**Computational notebook: mutations in a minibinder against NusG**

Target, the transcription termination/antitermination protein NusG from Bacteria: MEYRWYAIQTTAGHENKVRSLIERKIQSDPRPPEERPIRQVMVPTETVTEIKNGKKVTVERKKYPGYVLVEMVMNQETAAIISGIQGVIKFVGQGWTPQPLRQEEVNRLLGIEVPSEEEEKEEIPLMVGQVVEITEGPFTDFSGTVQEVLPDKGKVRVSVSLFGRPTTVELDYLQLRAH
Starting binder, a 75-residue minibinder: NELLERLKKEYMRLVSIEMKMFRKYIAISDWFYENGYSLETRDQFNKDHMEESAYYDEKMKEYEEAIKELEELLQ

Folding the sequences together gives this model.
């Protein structure tokens, strides 16, 4: 019996309701906790500071809106239980059999993994308007257009298309290559 | 059946795209948080991802329905 983590896509705003319903299913199982086929459910959150009525308050936000994480053994019974929960759309990456998250993805989602540092290798001169490819970090393999060069910081502002929307991000120029 | 095979192949392509989108979404979302980007920027990014995800969800559902109908006809 192999437990793996799965990402569940839910209706936006229903993540906590889905988590509660899954938790109820887990808690109603008469088996010992280590023998239950669905073992844990999680809605990852983060803390942010907002201004409310002119005051700074700390609030908890969903880290990945529309997603719930479930640790379970994958079989026809468990898949049917999860898919039958009101507000669940599907397992992420569900083909004929839902695919579990890789361990590195689980570590990231649970806040365990720390990115490795890379050695500096070469200098690449960059100019405003130049098309560049991003070679390191989460934007790896994206292309963008240089918007501003910040030599005092060693940074470059690059316009990158994120889900169809141009977004300016500030990157280390060592992470960029001329296209 | 050749048509059924093509439908299943295209369905699996869409699934692969969805998984790649999900992986990039979580990595970039974490990066925005770690680098102090505004809530406005992060909320827009979340919304744009949801819209793109919904497009692929609809396409995958269309293929699921077409595959189911064809399998029933071949029975």
């Amino acid at each position: 019996m192999e437990y793996r983590w799965y990402a569940i896509q839910t209706t936006a705003g229903h993540e906590n309701k889905v988590r509660s319903l899954i938790e109820r299913k887990i808690q109603s199982d008469p088996r010992p906790p280590e023998e239950r086929p669905i073992r844990q459910v999680m809605v990852p959150t983060e803390t942010v500071t907002e201004i409310k009525n002119g005051k700074k308050v700390t609030v908890e936000r969903k880290k990945y809106p529309g997603y719930v994480l479930v640790e379970m053994v994958m079989n026809q019974e468990t898949a049917a239980i999860i898919s039958g929960i009101q507000g669940v759309i599907k397992f992420v990456g569900q083909g004929w059999t839902p695919q579990p998250l890789r361990q590195e993805e689980v570590n990231r989602l649970l806040g365990i993994e720390v990115p490795s540092e890379e050695e500096e290798k070469e200098e690449i001169p960059l100019m405003v308007g130049q098309v560049v490819e991003i070679t390191e970090g989460p934007f790896t393999d994206f292309s963008g257009t240089v918007q501003e060069v910040l030599p005092d910081k060693g940074k470059v502002r690059v316009s990158v298309s994120l889900f169809g929307r141009p977004t300016t991000v500030e990157l280390d120029y060592l992470q960029l290559r001329a296209h | 059946n050749e048509l059924l095979e093509r439908l299943k192949k295209e369905y699996m392509r869409l699934v692969s795209i969805e998984m790649k989108m999900f992986r990039k979404y979580i990595a970039i979302s974490d990066w925005f948080y770690e680098n102090g980007y505004s809530l406005e920027t992060r909320d827009q990014f979340n919304k744009d991802h949801m819209e793109e995800s919904a497009y692929y969800d609809e396409k995958m559902k269309e293929y699921e329905e077409a595959i189911k109908e064809l399998e029933e006809l071949l029975q």
All structures and binding outcomes here were calculated, not measured.

Trial 1. In the Met19Phe/Asp57Ala variant, recognition of the target is predicted to be about equal to that of the running best, here the starting design. Binder Met19, midway along helix 1, lies against target Val92 and Gly93; Phe19 keeps both and adds Gln99. On helix 2, Asp57 loses its hydrogen bond to target Gln9 and its salt bridge with Lys90. The added aromatic contact may offset the lost polar ones, but the pair cannot be separated. The starting design stays.

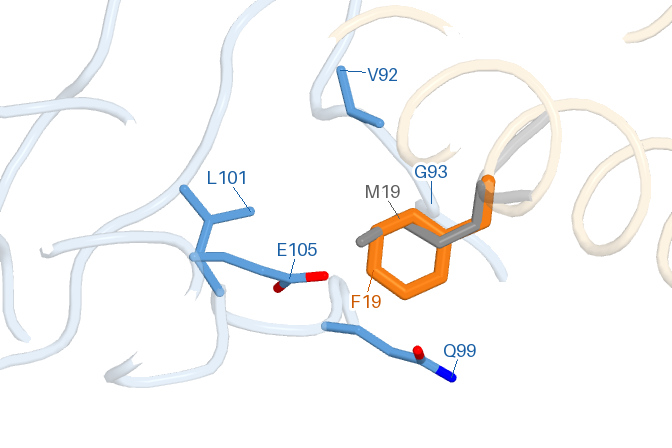
Close-up of Met19Phe with the old side chain in gray, the new one in orange and target residues, including Val92, Gly93 and Gln99, in blue. Only one of the repeated predictions is pictured each time, with dashes for its possible hydrogen bonds; the description keeps to bonds found in a majority of the models.

Trial 2. So, the Glu18Asp variant versus the running best: they are predicted to bind about the same. Position 18, on helix 1, faces target Lys90 and Gly93. Glu18 forms a salt bridge with Lys90 and a hydrogen bond to the backbone of Gly93, and Asp18 retains both. The likely reason for the tie is that the shorter side chain carries the same negative charge. The starting design is kept.

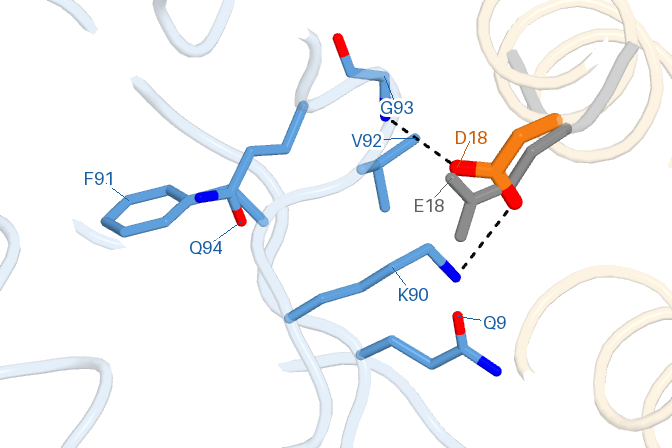
Close-up of Glu18Asp with target residues including Lys90, Val92 and Gly93.

Trial 3. Swapped into the running best, the Val15Ala change is predicted to leave binding to the target much as it was. Val15, on helix 1, touches target Gly93, Gln94 and Gly95; the smaller Ala15 reaches only Gly93. Elsewhere, binder Met19 gains contact with target Gln99, and Phe22 with Leu101. These small gains may compensate for the trimmed side chain. The running best does not change.

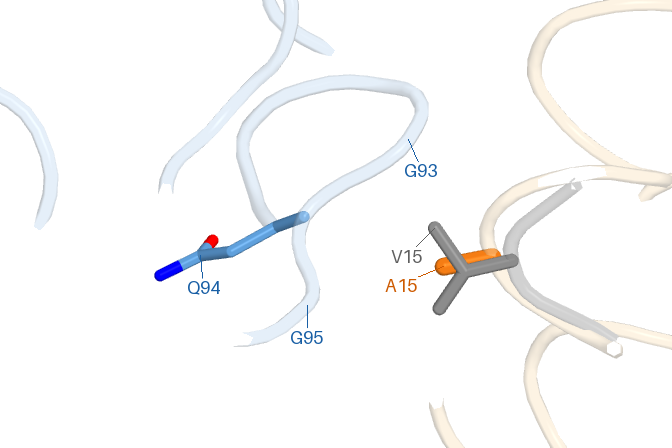
Close-up of Val15Ala with target residues Gly93, Gln94 and Gly95.

Trial 4. In this model, Ile28Val/Asp30Asn appears to leave the binder about as good at binding the target as before. Both positions lie in the second half of helix 1. Val28 still meets target Pro138 and Phe139 but loses Phe142 and Leu162, as expected of a shorter side chain. Asn30 gives up the hydrogen bond to target Tyr64 and keeps contact with Arg108. The contacts alone do not explain why these losses cost so little. The starting design is retained.

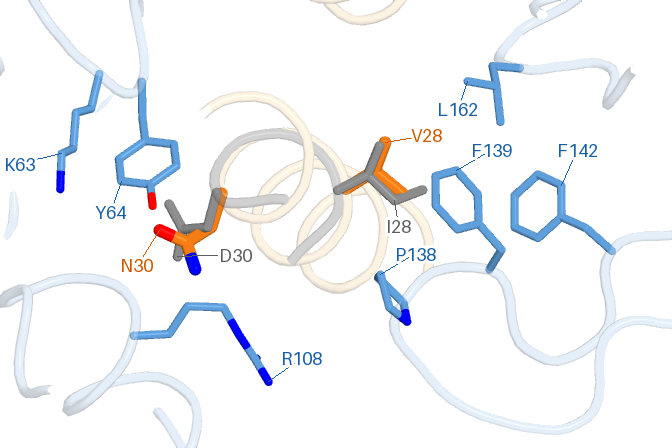
Close-up of Ile28Val/Asp30Asn with target residues including Tyr64, Arg108, Pro138, Phe139, Phe142 and Leu162.

Trial 5. The Tyr33Glu form of the binder is predicted to grip the target about as tightly as the running best. Tyr33, near the end of helix 1, rests against target Glu46. Glu33 forms a salt bridge with target Lys63 but also brings its negative charge close to Glu46. Attraction and repulsion probably offset each other. The mutation is not carried forward.

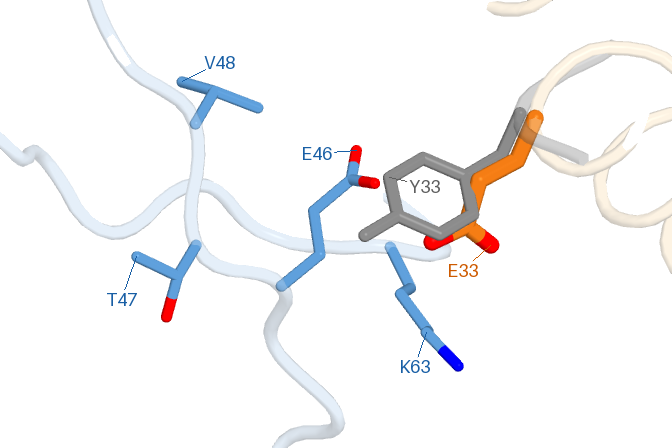
Close-up of Tyr33Glu with target residues Glu46, Thr47, Val48 and Lys63.

Trial 6. Computed scoring of Tyr33Phe against the target places it about level with the running best. At the same helix 1 position, Phe33 lies against target Glu46 just as Tyr33 does. The mutation removes only a hydroxyl, and that group makes no hydrogen bond to the target in the starting model, which plausibly accounts for the tie. The starting design remains in place.

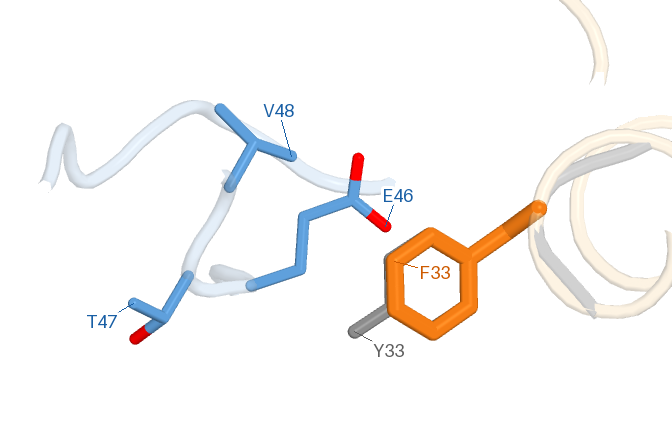
Close-up of Tyr33Phe with target residues Glu46, Thr47 and Val48.

Trial 7. In the Asn46Asp variant, recognition of the target is predicted to be about the same as in the running best. Asn46, on helix 2, sits against target Pro65. Asp46 keeps that contact and adds a salt bridge with target Arg61. The new attraction may be largely paid for by the cost of drawing charged groups out of water. The starting design carries on.

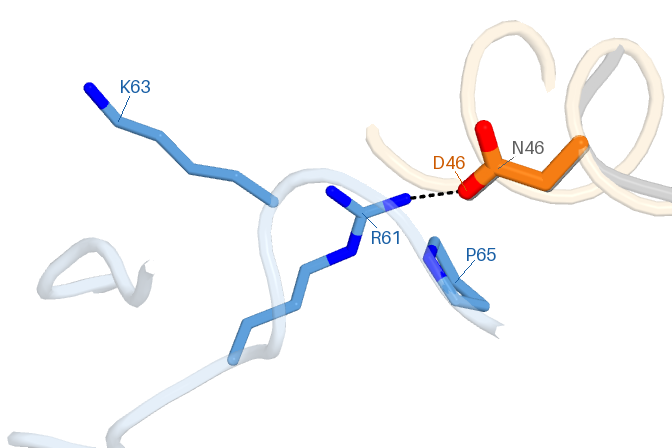
Close-up of Asn46Asp with target residues Arg61, Lys63 and Pro65.

Trial 8. So, the Tyr25Ile variant versus the running best: the two are predicted to bind about equally well. Tyr25, in the middle of helix 1, touches target Tyr64, Tyr67 and Phe163, whereas Ile25 keeps only Phe163. Binder His49 also loses its hydrogen bond to target Tyr67, while Ser29 gains one to the backbone of Lys63. With more contacts lost than gained, the contact picture does not explain the tie. The running best is unchanged.

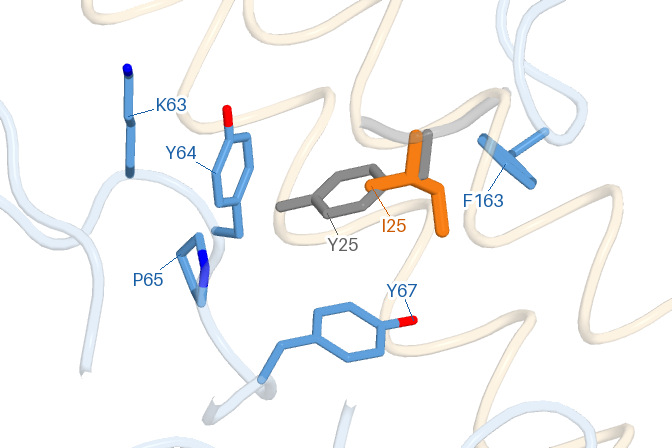
Close-up of Tyr25Ile with target residues including Tyr64, Tyr67 and Phe163.

Trial 9. Swapped into the running best, the Arg23Leu change is predicted not to alter binding to the target appreciably. Arg23, on helix 1, forms a salt bridge with target Glu105 but lies close to the like-charged Arg102. Leu23 still rests against Glu105 without either charge effect. Losing an attraction and a repulsion together may explain the balance. The starting design holds its place.

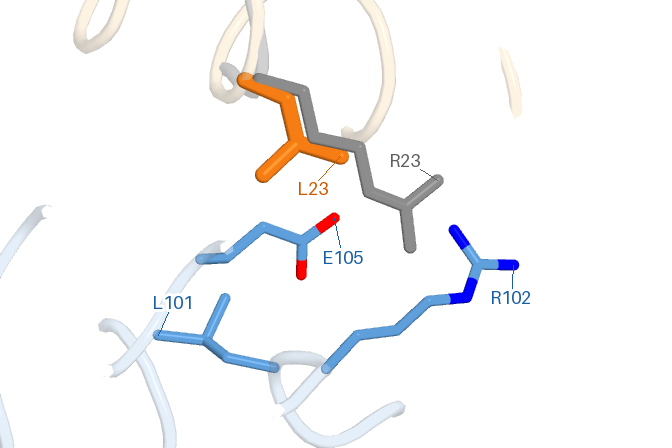
Close-up of Arg23Leu with target residues Leu101, Arg102 and Glu105.

Trial 10. In this model, Asp30Asn appears to leave the binder essentially no better or worse at binding the target. Asp30, late in helix 1, hydrogen-bonds to target Tyr64 and also touches Arg108. Asn30, tested here by itself, makes only faint contact with Lys63, Tyr64 and Arg108. The tie suggests that the original hydrogen bond contributes little, perhaps because water can replace it. The mutation is not adopted.

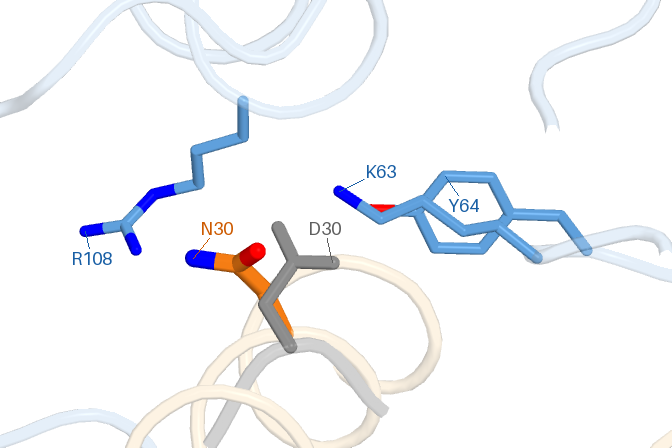
Close-up of Asp30Asn with target residues Lys63, Tyr64 and Arg108.

Trial 11. The Asp30Asn/Leu39Arg form of the binder is predicted to grip the target about as tightly as the running best. Here Asn30 hydrogen-bonds to target Lys63. At the start of helix 2, Leu39 touches target Val48, Glu50 and Arg61; Arg39 loses Val48, gains a salt bridge with Glu50 and comes close to the like-charged Arg61. Those opposing charge effects may cancel. The starting design is still the reference.

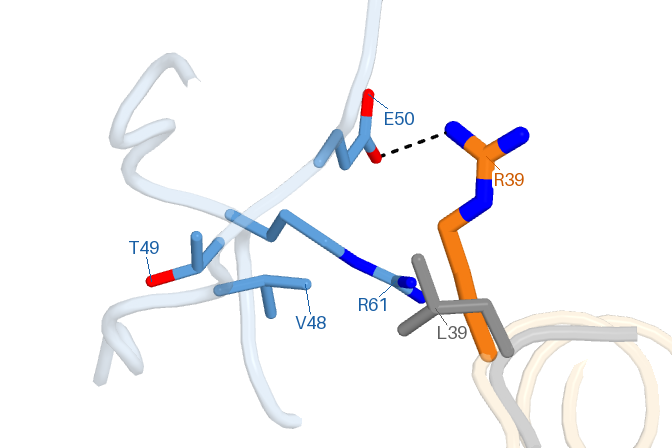
Close-up of Leu39Arg with target residues Val48, Thr49, Glu50 and Arg61.

Trial 12. Computed scoring of Met12Leu against the target places it roughly level with the running best. Met12, in the first half of helix 1, lies against target Gly95 and Trp96. Leu12 keeps the Trp96 contact and loses Gly95. Both side chains are nonpolar and similar in size, so either probably suits the tryptophan. The running best stays as it is.

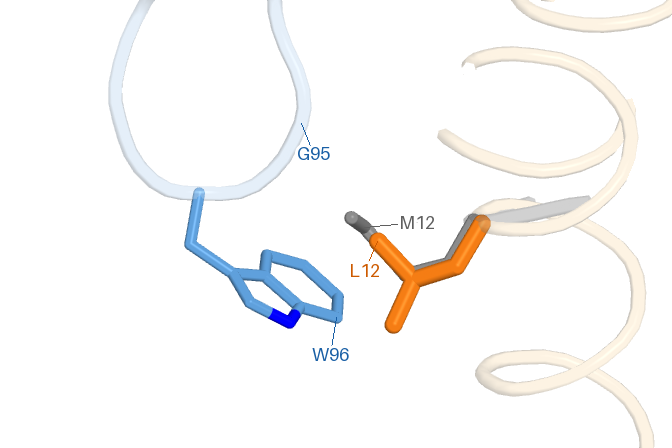
Close-up of Met12Leu with target residues Gly95 and Trp96.

Trial 13. In the Ile26Phe variant, recognition of the target is predicted to be about equal to that of the running best. Ile26, in the middle of helix 1, touches target Tyr64, Arg108 and Leu109. Phe26 keeps Tyr64 but exchanges the other two for Leu101 and Glu105. The larger ring seems to trade one set of contacts for another. The starting design is carried forward.

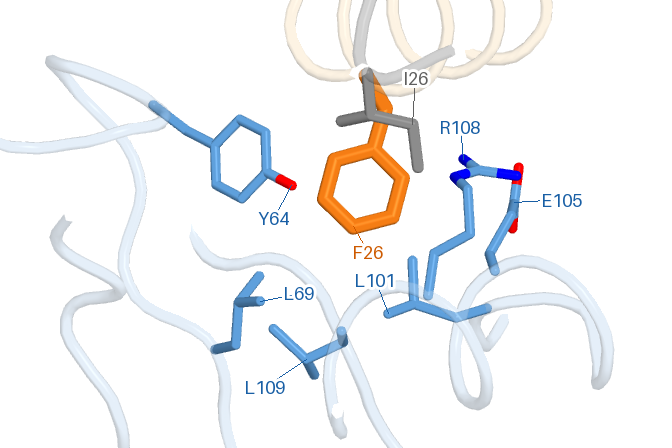
Close-up of Ile26Phe with target residues including Tyr64, Leu101, Glu105, Arg108 and Leu109.

Trial 14. So, the Asn46Ile variant versus the running best: the variant is predicted to bind tighter. Position 46, on helix 2, meets target Pro65 before and after the mutation. Nonpolar Ile46 probably suits the proline better than the polar amide of Asn46. Nearby, binder Tyr25 gains a hydrogen bond to the backbone of Pro65 but loses contact with target Phe163. Asn46Ile is adopted, and this variant becomes the running best.

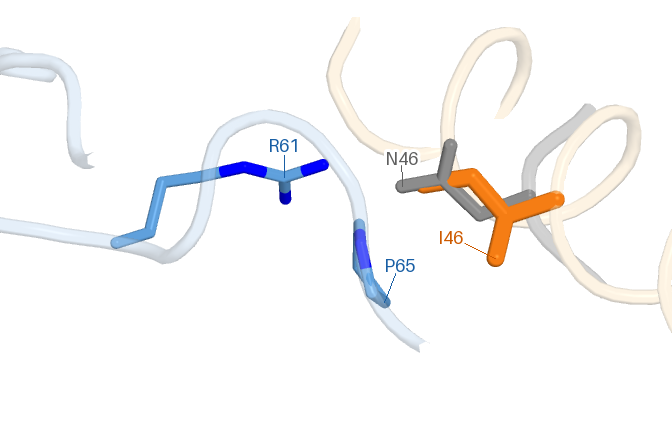
Close-up of Asn46Ile with target residues Arg61 and Pro65.

Trial 15. Swapped into the running best, the Ser29Tyr/Tyr33Thr change is predicted to impair binding to the target severely. Both positions are late in helix 1. Ser29 rests against target Tyr64, while Tyr33 touches Glu46 and, in this background, hydrogen-bonds to the backbone of Thr47. The variant has no reliably predicted placement, so its new contacts cannot be read. The much bulkier Tyr29 may not fit, but the pair leaves the cause open. The Asn46Ile design is kept.

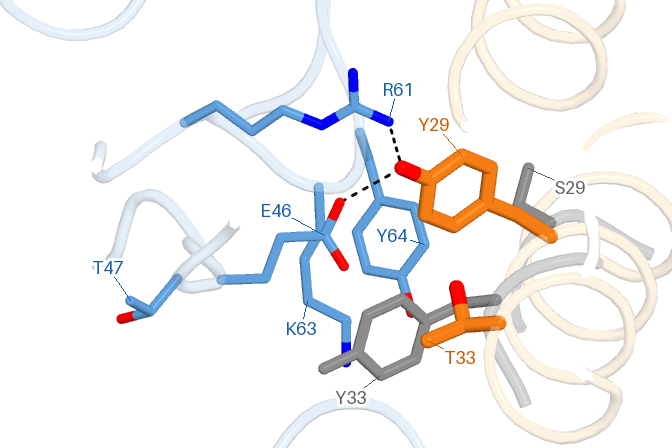
Close-up of Ser29Tyr/Tyr33Thr with target residues Glu46, Thr47, Arg61, Lys63 and Tyr64.

Trial 16. In this model, Phe45Lys appears to leave the binder better at binding the target. Position 45, on helix 2, lies against target Phe163 with either side chain. Lysine's long nonpolar stem can probably cover the ring while its charged end stays in water. Elsewhere, binder Asp30 gains a salt bridge with target Lys63, while Lys24 loses hydrogen bonds to the backbones of Pro138 and Thr140. Phe45Lys joins Asn46Ile in the new running best.

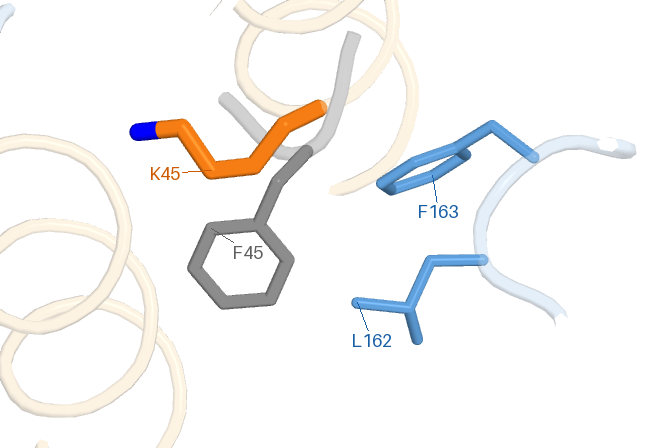
Close-up of Phe45Lys with target residues Leu162 and Phe163.

Trial 17. The Tyr33Arg/Ser53Ala form of the binder is predicted to grip the target more tightly than the running best. At the end of helix 1, Arg33 touches target Glu46 and Lys63, as Tyr33 did. On helix 2, Ala53 loses the hydrogen bond that Ser53 made to target Gln9. Arginine's positive charge may suit Glu46, although it also sits near Lys63, and the two mutations' effects cannot be separated. Both are carried forward.

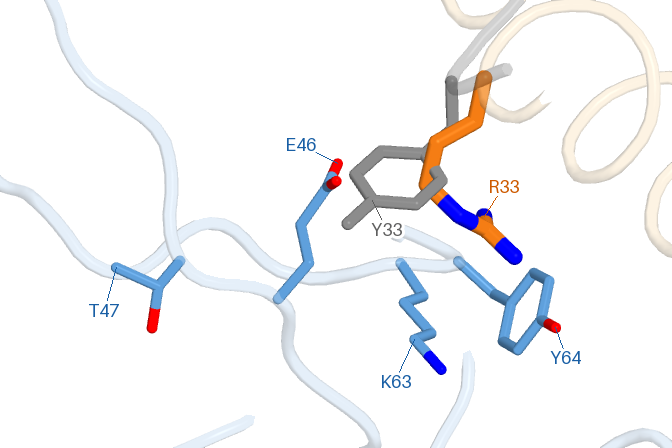
Close-up of Tyr33Arg with target residues Glu46, Thr47, Lys63 and Tyr64.

Trial 18. Computed scoring of Ile26Tyr against the target places it far below the running best. Ile26 touches target Tyr64, Arg108 and Leu109; Tyr26 holds no lasting contact, and the whole binder shifts. Binder Arg23 loses contact with target Glu105, and Trp31 with Pro138. Phe26 tied in the starting design, so the added polar hydroxyl is a plausible cause, though the backgrounds differ. The mutation is dropped.

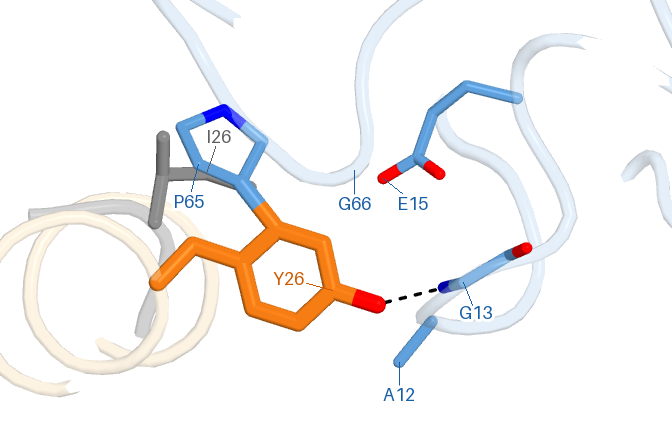
Close-up of Ile26Tyr, with the old binder laid onto the new pose and target residues Ala12, Gly13, Glu15, Pro65 and Gly66.

The overall best is the Tyr33Arg/Ser53Ala variant, which also carries Asn46Ile and Phe45Lys and is predicted to bind far better than the starting design.
Final binder: NELLERLKKEYMRLVSIEMKMFRKYIAISDWFRENGYSLETRDQKIKDHMEEAAYYDEKMKEYEEAIKELEELLQ

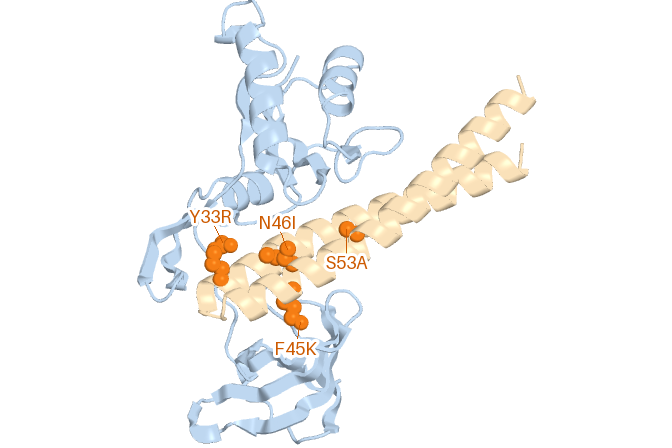
The whole final complex, with the target in pale blue, the binder in pale orange and the side chains that differ from the start as orange spheres.

What this target wants from a binder, as far as the predictions favor anything, is a nonpolar helix face with well-placed charges around it. In the final model, binder Phe22, Ile26, Ile28 and Trp31 form much of the helix 1 contact, meeting target surfaces that include Val92, Tyr64, Pro138 and Phe139. Phe22 and Trp31 were never mutated, so their importance is inferred from contacts alone.

On helix 2, the predictions favor a nonpolar side chain at position 46, against target Pro65: isoleucine gains where aspartate only ties. Position 45 favors lysine over phenylalanine; in the final model Lys45 contacts target Thr167. Arginine at 33 is promising beside target Glu46, but it came with Ser53Ala, so its own share is unknown.

Several positions tolerate change. Aspartate replaces glutamate at 18 without a predicted cost, keeping the negative charge beside target Lys90, and leucine serves as well as methionine at 12, against Trp96. Asparagine at 30 also ties.

The predictions advise against tyrosine at 26, where isoleucine works and phenylalanine was tolerated in the starting design. They also advise against combining Ser29Tyr with Tyr33Thr, though which mutation does the harm is unresolved.